Scientist: The target is a four helix bundle protein from Imperialibacter: MKHNFEKLNIWQEAVDLAVEVCLEVDNSRNFALKDQLTRSSISVPSNIAEGCERQTPKEFSRFLNISGGSAGEVRTQLIIAKRINQIDESKADSLVDRYRKLSSQIYAFKKKLEV

The starting nanobody, numbered sequentially along its chain, is: QVQLVESGGGLVQPGGSLRLSCAASGSISNINLRGWYRQAPGKQRELVAHILSSGSANYADSVKGRFTISRDNAKNTVYLQMNSLKPEDTAVYYCNERTWRFSPRDKKLTKVGNSWGQGTQVTVSS

Computed backbone of the complex, before any changes:
């Protein structure tokens, strides 16, 4: 159970989103934006997984906070990427919506741990 | 090494339907993206639809509402149901699989595979 983060819906969606972000920026010549988006998107599922491996709900909640922060970072970076025409506008809007929904799911999951 | 075999292409009248299949064999990663791409003569290869191992699907705008991608994980097979076919859907359809390895300790998502099928012809003509 503690070692089964791969069964968590929030982790599965976070990985799916990270793959899609990486695909969207794979050919970008804006290396700083590509590097930031890639790093932030991978951080979301990484912190979920690390938190899930911890011994206490308090530690898990701490890593979920970090994960949620990374999801906000990706949303901001996607909005910037859209405004400077580095990513398709329709695709960026879709990814932003999915990250917003994921952030809510991470928060809801964290609240379950805190009682 | 993933091997991809497409089937189900053919000749169909406008408004007709076809179902493409893409069977995968060999080493199969749990984190994979399978998709259908198409290439019409003189045009660039374009994404039609893709589906993640979780079942999350995406479609090109040109096929939304007409095409459905699905997967049967027990058979390692991905399907593309094509309804309301138009002459502009005429192309060679290719199956693709991309695979990743996730390392939470290293915080890395590493691309480890990109495989293509040989393609299947779809022709929509009146």

Colleague: The structures and binding effects are all computed, so experiments could show something different.

Scientist: What happens with Leu52Pro, in the binder's CDR2?

Colleague: It is predicted to be neutral, so the starting design remains the current lead. Proline rests against the target's Asp16 just as leucine does.

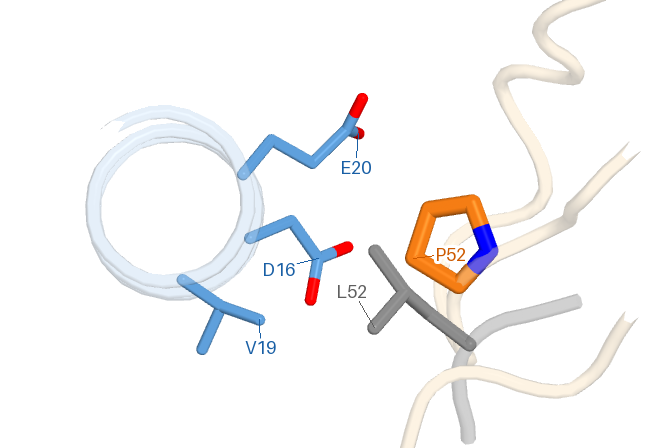
Leu52Pro near target Asp16, Val19 and Glu20, with the old side chain gray, the new one orange and target residues blue. Dashes in these pictures mark polar contacts in a single prediction; some don't hold up in repeat predictions, and the text doesn't count them.

Scientist: And Lys107Arg, in CDR3?

Colleague: It is predicted to stabilize the complex and becomes the current lead. Lysine lies against the target's Ser46. Arginine keeps that contact and adds a hydrogen bond to Asn47 and a salt bridge with Glu50, probably because its broad guanidinium group can reach and bond with several partners at once.

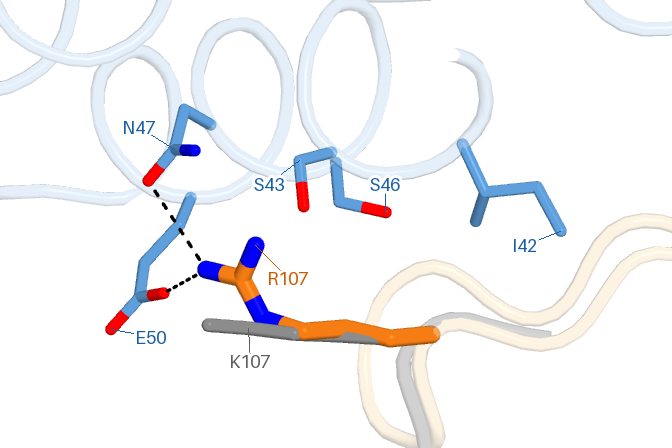
Lys107Arg near target Ser46, Asn47 and Glu50.

Scientist: What about Lys108Tyr, next door?

Colleague: The calculation disfavors it, so lysine stays. Either side chain only grazes the target's Ile42, which leaves the result unexplained.

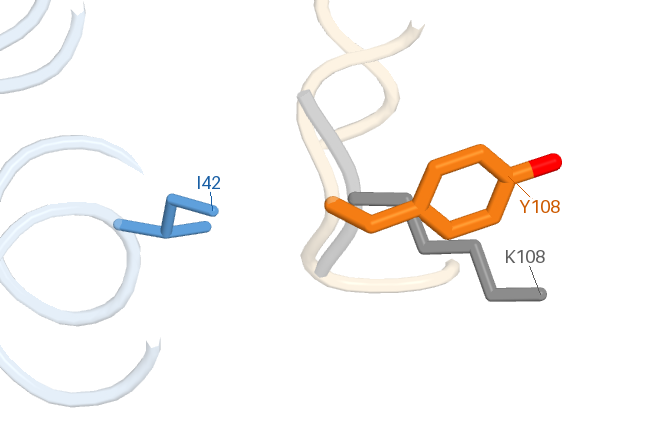
Lys108Tyr near target Ile42.

Scientist: How does Arg107Phe fare?

Colleague: It is predicted to destabilize the complex and is dropped. The ring lies against the target's Ser43 and Ser46 but cannot make arginine's bonds to Asn47 and Glu50. Packing appears a poor substitute on this polar patch.

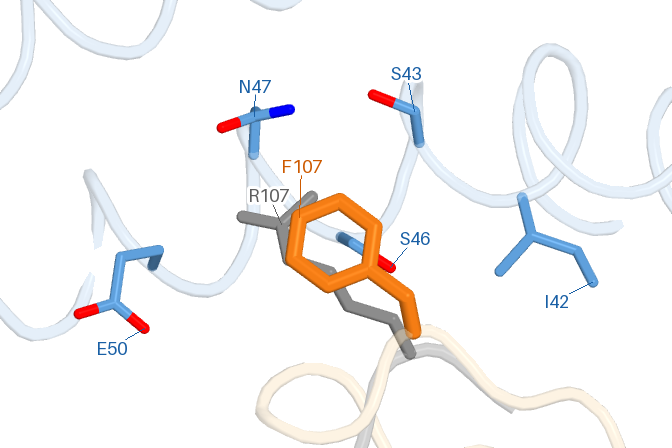
Arg107Phe near target Ser43, Ser46, Asn47 and Glu50.

Scientist: And Leu33Ile, in CDR1?

Colleague: It is predicted to be neutral and is not kept. Leucine just brushes the target's Leu23, whereas isoleucine settles against both Val19 and Leu23. That extra hydrophobic contact brings no clear gain.

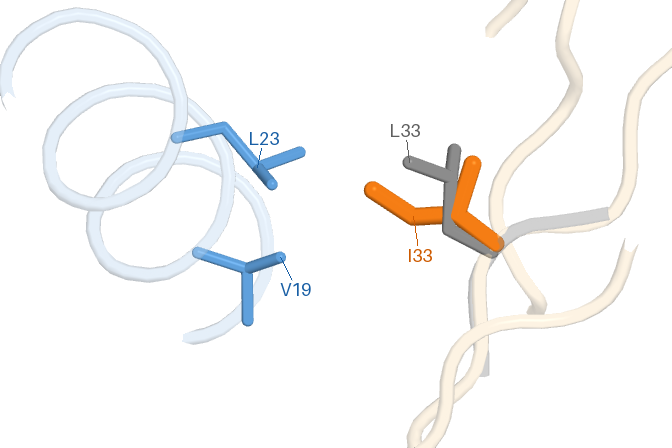
Leu33Ile near target Val19 and Leu23.

Scientist: What comes of Arg98Trp/Arg107Leu/Leu109Ile, all in CDR3?

Colleague: The set is strongly disfavored and discarded. In the current lead, binder Arg98 skims the target's Leu23, Arg107 bonds to Asn47 and Glu50, and Leu109 nestles against Ala18, Val19 and Ile42. The mutant has no reliably predicted placement, so its contacts are unknown. Losing Arg107's polar group may contribute, but no single mutation can be blamed.

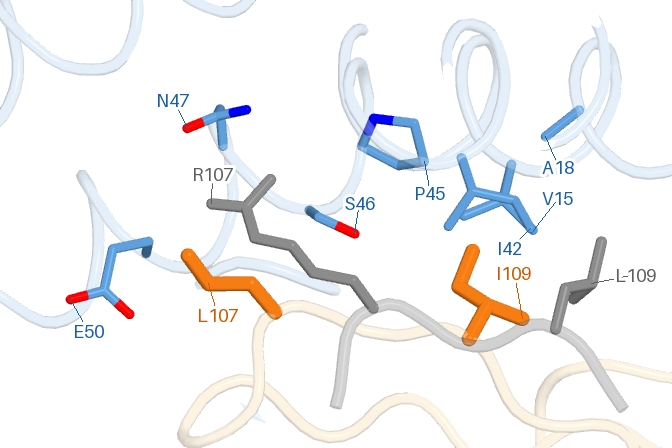
Arg107Leu/Leu109Ile near target Ala18, Ile42, Asn47 and Glu50.

Scientist: How about Leu52Phe/Ser54Thr, in CDR2?

Colleague: The pair is predicted to be beneficial and gives the new current lead. Leu52 by now touches the target's Asp16 and Glu20, and phenylalanine extends that to Val19. Thr54 keeps serine's hydrogen bond to Asp16 and also meets Gln12. Both larger side chains cover more of the helix, and either could account for the gain.

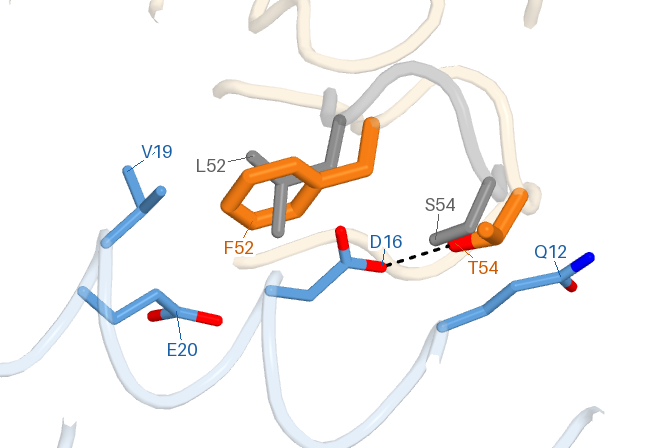
Leu52Phe/Ser54Thr near target Gln12, Asp16, Val19 and Glu20.

Scientist: What does Phe52Lys do?

Colleague: It is predicted to destabilize the complex severely, so phenylalanine stays. The ring's contacts with the target's Asp16, Val19 and Glu20 give way to a binding arrangement too uncertain to read. Lysine might seem suited to those acids, but the site apparently values nonpolar packing over an opposite charge.

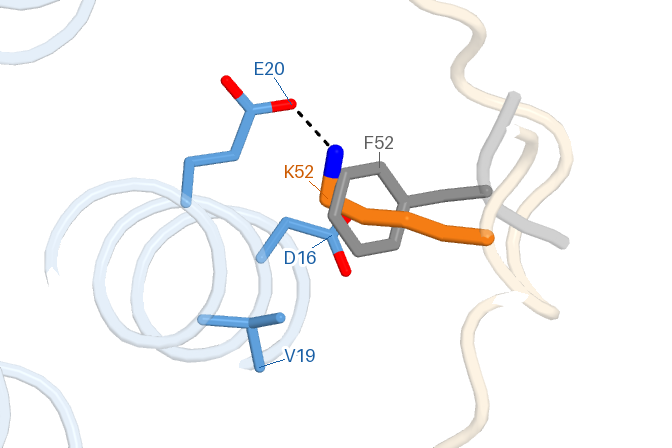
Phe52Lys near target Asp16, Val19 and Glu20.

Scientist: And Ser56Asn, also in CDR2?

Colleague: The calculation favors it, and it joins the current lead. Serine hydrogen bonds to the target's Arg98, while asparagine bonds to Glu13 and Asp16 instead. Its amide can donate to both carboxylates, which plausibly explains the gain. Binder Thr54 also sits more snugly against Asp16.

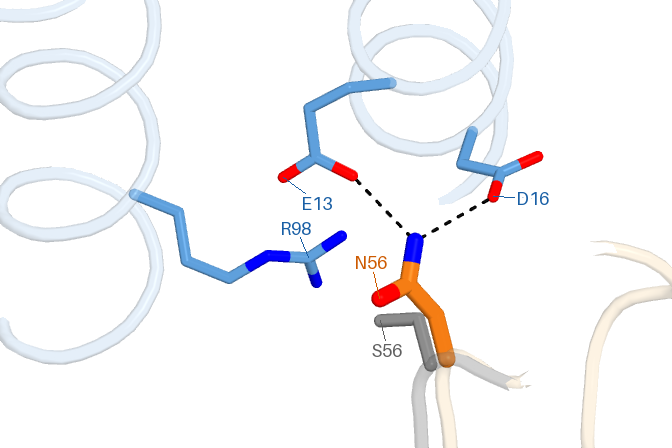
Ser56Asn near target Glu13, Asp16 and Arg98.

Scientist: What about Trp100Phe, in CDR3?

Colleague: This one is predicted to be neutral, so tryptophan remains. Both rings cover the target's Val19 and Leu23, suggesting the smaller one suffices. Elsewhere, binder Leu109 picks up the target's Cys22, while Thr54 loses its packing against Asp16.

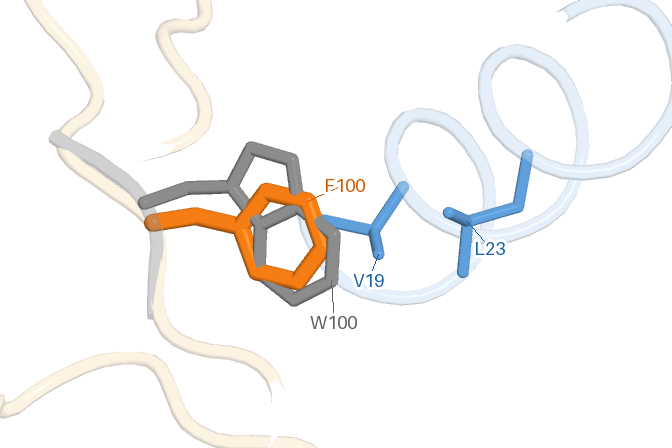
Trp100Phe near target Val19 and Leu23.

Scientist: How does Ile31Leu/Phe52Asn/Asn56Arg, spanning CDR1 and CDR2, turn out?

Colleague: It is predicted to be deleterious and is set aside. Leu31 adds the target's Val19 to isoleucine's contact with Val15, but Asn52 gives up the ring's packing and only grazes Asp16. Arg56 loses the bonds to Glu13 and Asp16 and lies against the target's Arg98, a like charge. Binder Asn58 also loses its hydrogen bond to Glu20. Either CDR2 mutation could be costly.

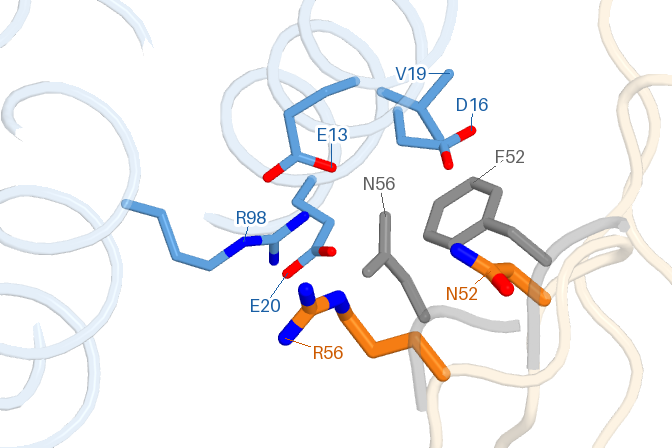
Phe52Asn/Asn56Arg near target Glu13, Asp16, Val19, Glu20 and Arg98.

Scientist: And Leu33Met/Pro104Glu/Lys108Arg, across CDR1 and CDR3?

Colleague: The calculation disfavors the combination, and none of it is kept. Met33 meets the target's Leu23 more fully than leucine, and Arg108, like lysine, hardly reaches Ile42. Glu104 retains proline's contacts with Phe5 and Ala49 but brings a negative charge near Glu6. That repulsion is one possible cause, as is binder Leu109 losing touch with Ala18.

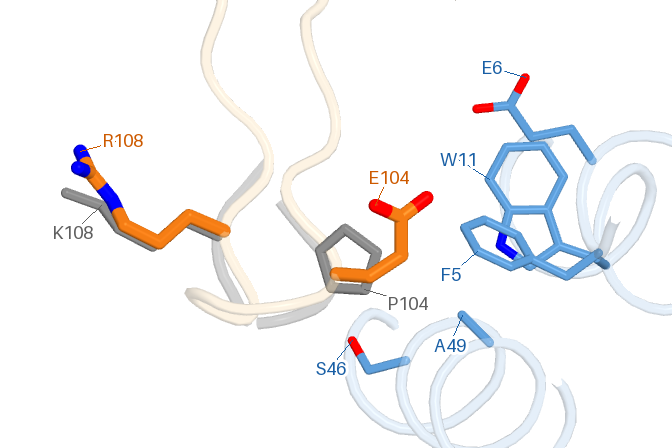
Pro104Glu/Lys108Arg near target Phe5, Glu6 and Ala49.

Scientist: What happens with Asn58Thr, in CDR2?

Colleague: It is predicted to be neutral, leaving the current lead unchanged. Threonine's hydroxyl replaces the amide in hydrogen bonding to the target's Glu20, so either donor seems adequate. Binder His50 gains a bond to Glu20, while Thr54 loses packing against Asp16.

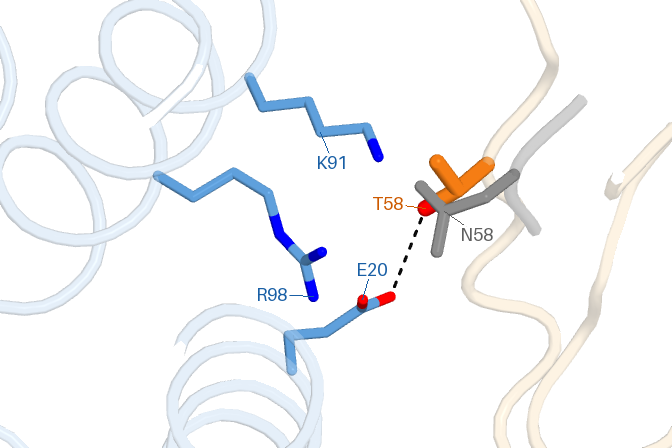
Asn58Thr near target Glu20, Lys91 and Arg98.

Scientist: And Phe52Gln?

Colleague: It is predicted to destabilize the complex and is not adopted. Glutamine still touches the target's Asp16 and hydrogen bonds to its backbone and to Glu20, but loses Val19. Those bonds apparently do not repay the loss of the ring's broad nonpolar surface.

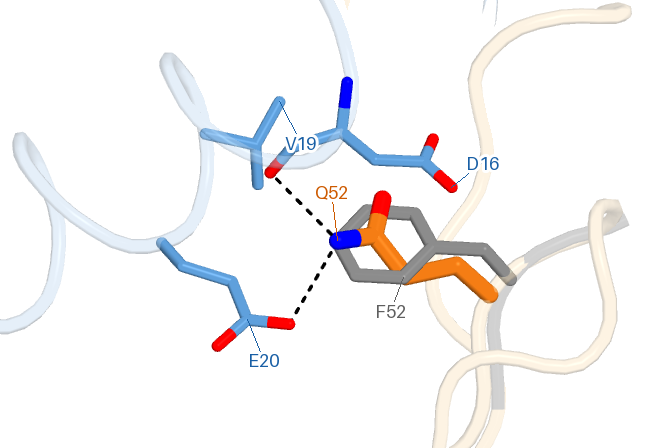
Phe52Gln near target Asp16, Val19 and Glu20.

Scientist: What is the effect of Arg107Gly?

Colleague: It is predicted to be deleterious, so arginine stays. Glycine only brushes the target's Ile42 and Ser46, and binder Trp100 loses contact with Leu23. As with phenylalanine here, the bonds to Asn47 and Glu50 vanish, which is the likely common cause.

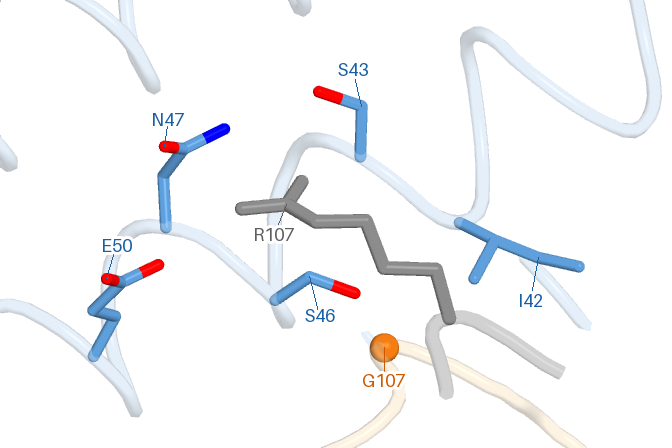
Arg107Gly near target Ile42, Ser46, Asn47 and Glu50.

Scientist: How about Asn56Asp?

Colleague: The calculation disfavors it, and asparagine remains. Aspartate forms a salt bridge with the target's Arg98, but replaces the hydrogen bonds to Glu13 and Asp16 with like charges in close quarters. With both acidic and basic neighbors, this position seems to suit an uncharged polar group.

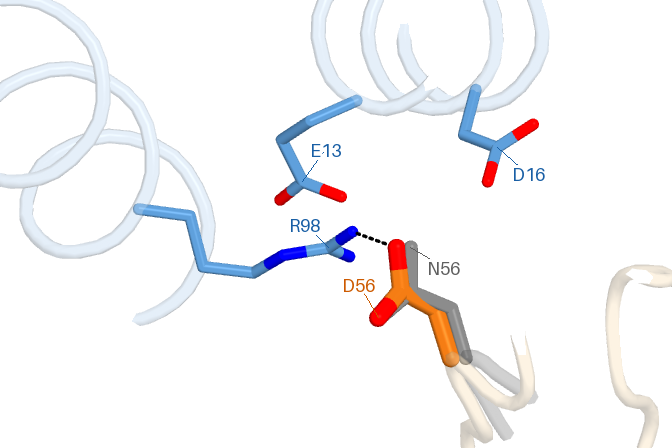
Asn56Asp near target Glu13, Asp16 and Arg98.

Scientist: What comes of Phe52Tyr/Phe102Leu/Leu109Ile, in CDR2 and CDR3?

Colleague: The set is predicted to be strongly deleterious and is dropped. Tyr52 and Ile109 touch the same target residues as their predecessors. Leu102 keeps the target's Trp11 and Pro45 but loses Val15 and Ser46, suggesting it underfills the site. Binder Asn56 and Asn58 also lose their hydrogen bonds to Glu13, Asp16 and Glu20, despite a few new contacts nearby. The damage cannot be pinned on one mutation.

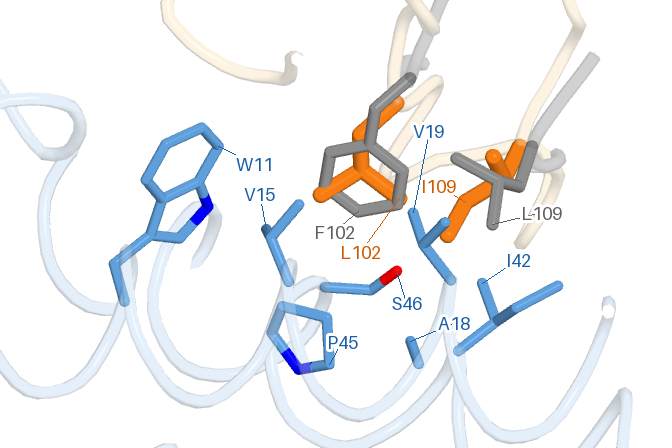
Phe102Leu/Leu109Ile near target Trp11, Val15, Ala18, Ile42, Pro45 and Ser46.

Scientist: And Ser53Asp/Asn56Ser/Trp100Phe, in the same loops?

Colleague: Together they are predicted to stabilize the complex, and they enter the current lead. Neither residue at 53 holds a lasting target contact. Ser56 trades the bonds to Glu13 and Asp16 for one to the target's Arg98, and Phe100 still covers Val19 and Leu23. Binder His50 now touches and hydrogen bonds to Glu20, and framework Asp61 bonds to Ser90, although Thr54 loses packing against Asp16. Earlier rounds preferred asparagine at 56 and found Trp100Phe neutral, so the gain may come from Asp53 indirectly or from the combination.

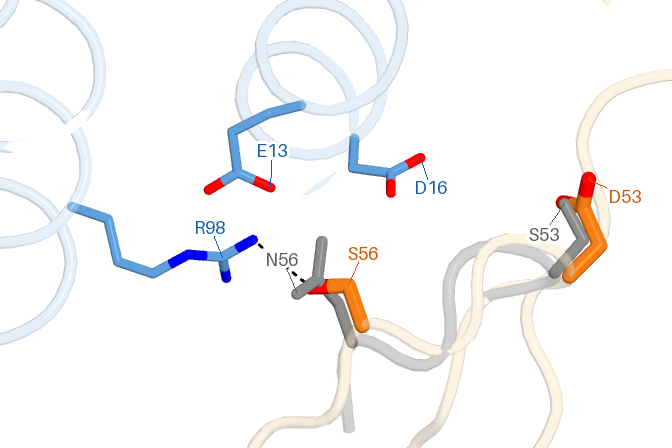
Ser53Asp/Asn56Ser near target Glu13, Asp16 and Arg98.

Scientist: Which design is best overall?

Colleague: The one carrying Leu52Phe/Ser53Asp/Ser54Thr/Trp100Phe/Lys107Arg, which is strongly favored over the start and has a confidently predicted interface. Its sequence is: QVQLVESGGGLVQPGGSLRLSCAASGSISNINLRGWYRQAPGKQRELVAHIFDTGSANYADSVKGRFTISRDNAKNTVYLQMNSLKPEDTAVYYCNERTFRFSPRDRKLTKVGNSWGQGTQVTVSS

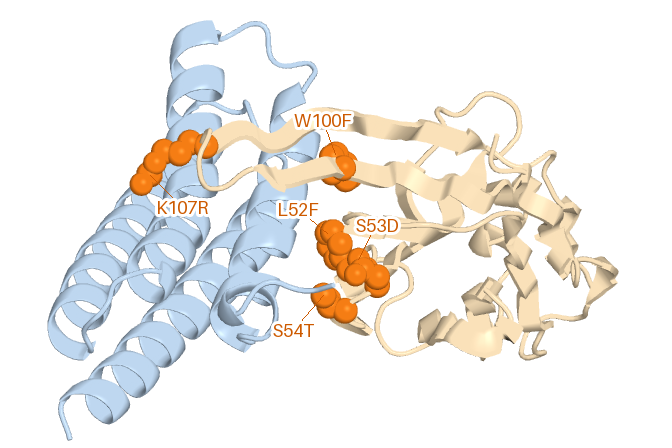
The final complex, with the target pale blue, the binder pale orange and side chains that differ from the start as orange spheres.

Scientist: So what does this target want from a binder?

Colleague: The predictions favor a hydrophobic center with well-matched polar contacts around it. Binder Phe102 covers the target's Trp11, Val15, Ile42, Pro45 and Ser46, while Leu109 meets Ala18, Val19, Cys22 and Ile42. Ile31 sits against Val15, and Pro104 against Phe5 and Ala49, though none of these binder residues is varied alone. Position 52 does best with phenylalanine across Asp16, Val19 and Glu20, and either phenylalanine or tryptophan serves at 100.

Around that center, the calculation favors arginine at 107 for the target's Asn47 and Glu50, a small hydroxyl side chain at 54 for Asp16, and an uncharged polar residue at 56. The final model also pairs binder His50 with Glu20, Asp61 with Ser90, and Lys111 with Asp26.

The predictions argue against lysine or glutamine at 52, removing arginine's polar group at 107, tyrosine at 108 and aspartate at 56. Less certainly, since these come in combinations, they discourage arginine at 56, a smaller residue at 102 and an acid at 104.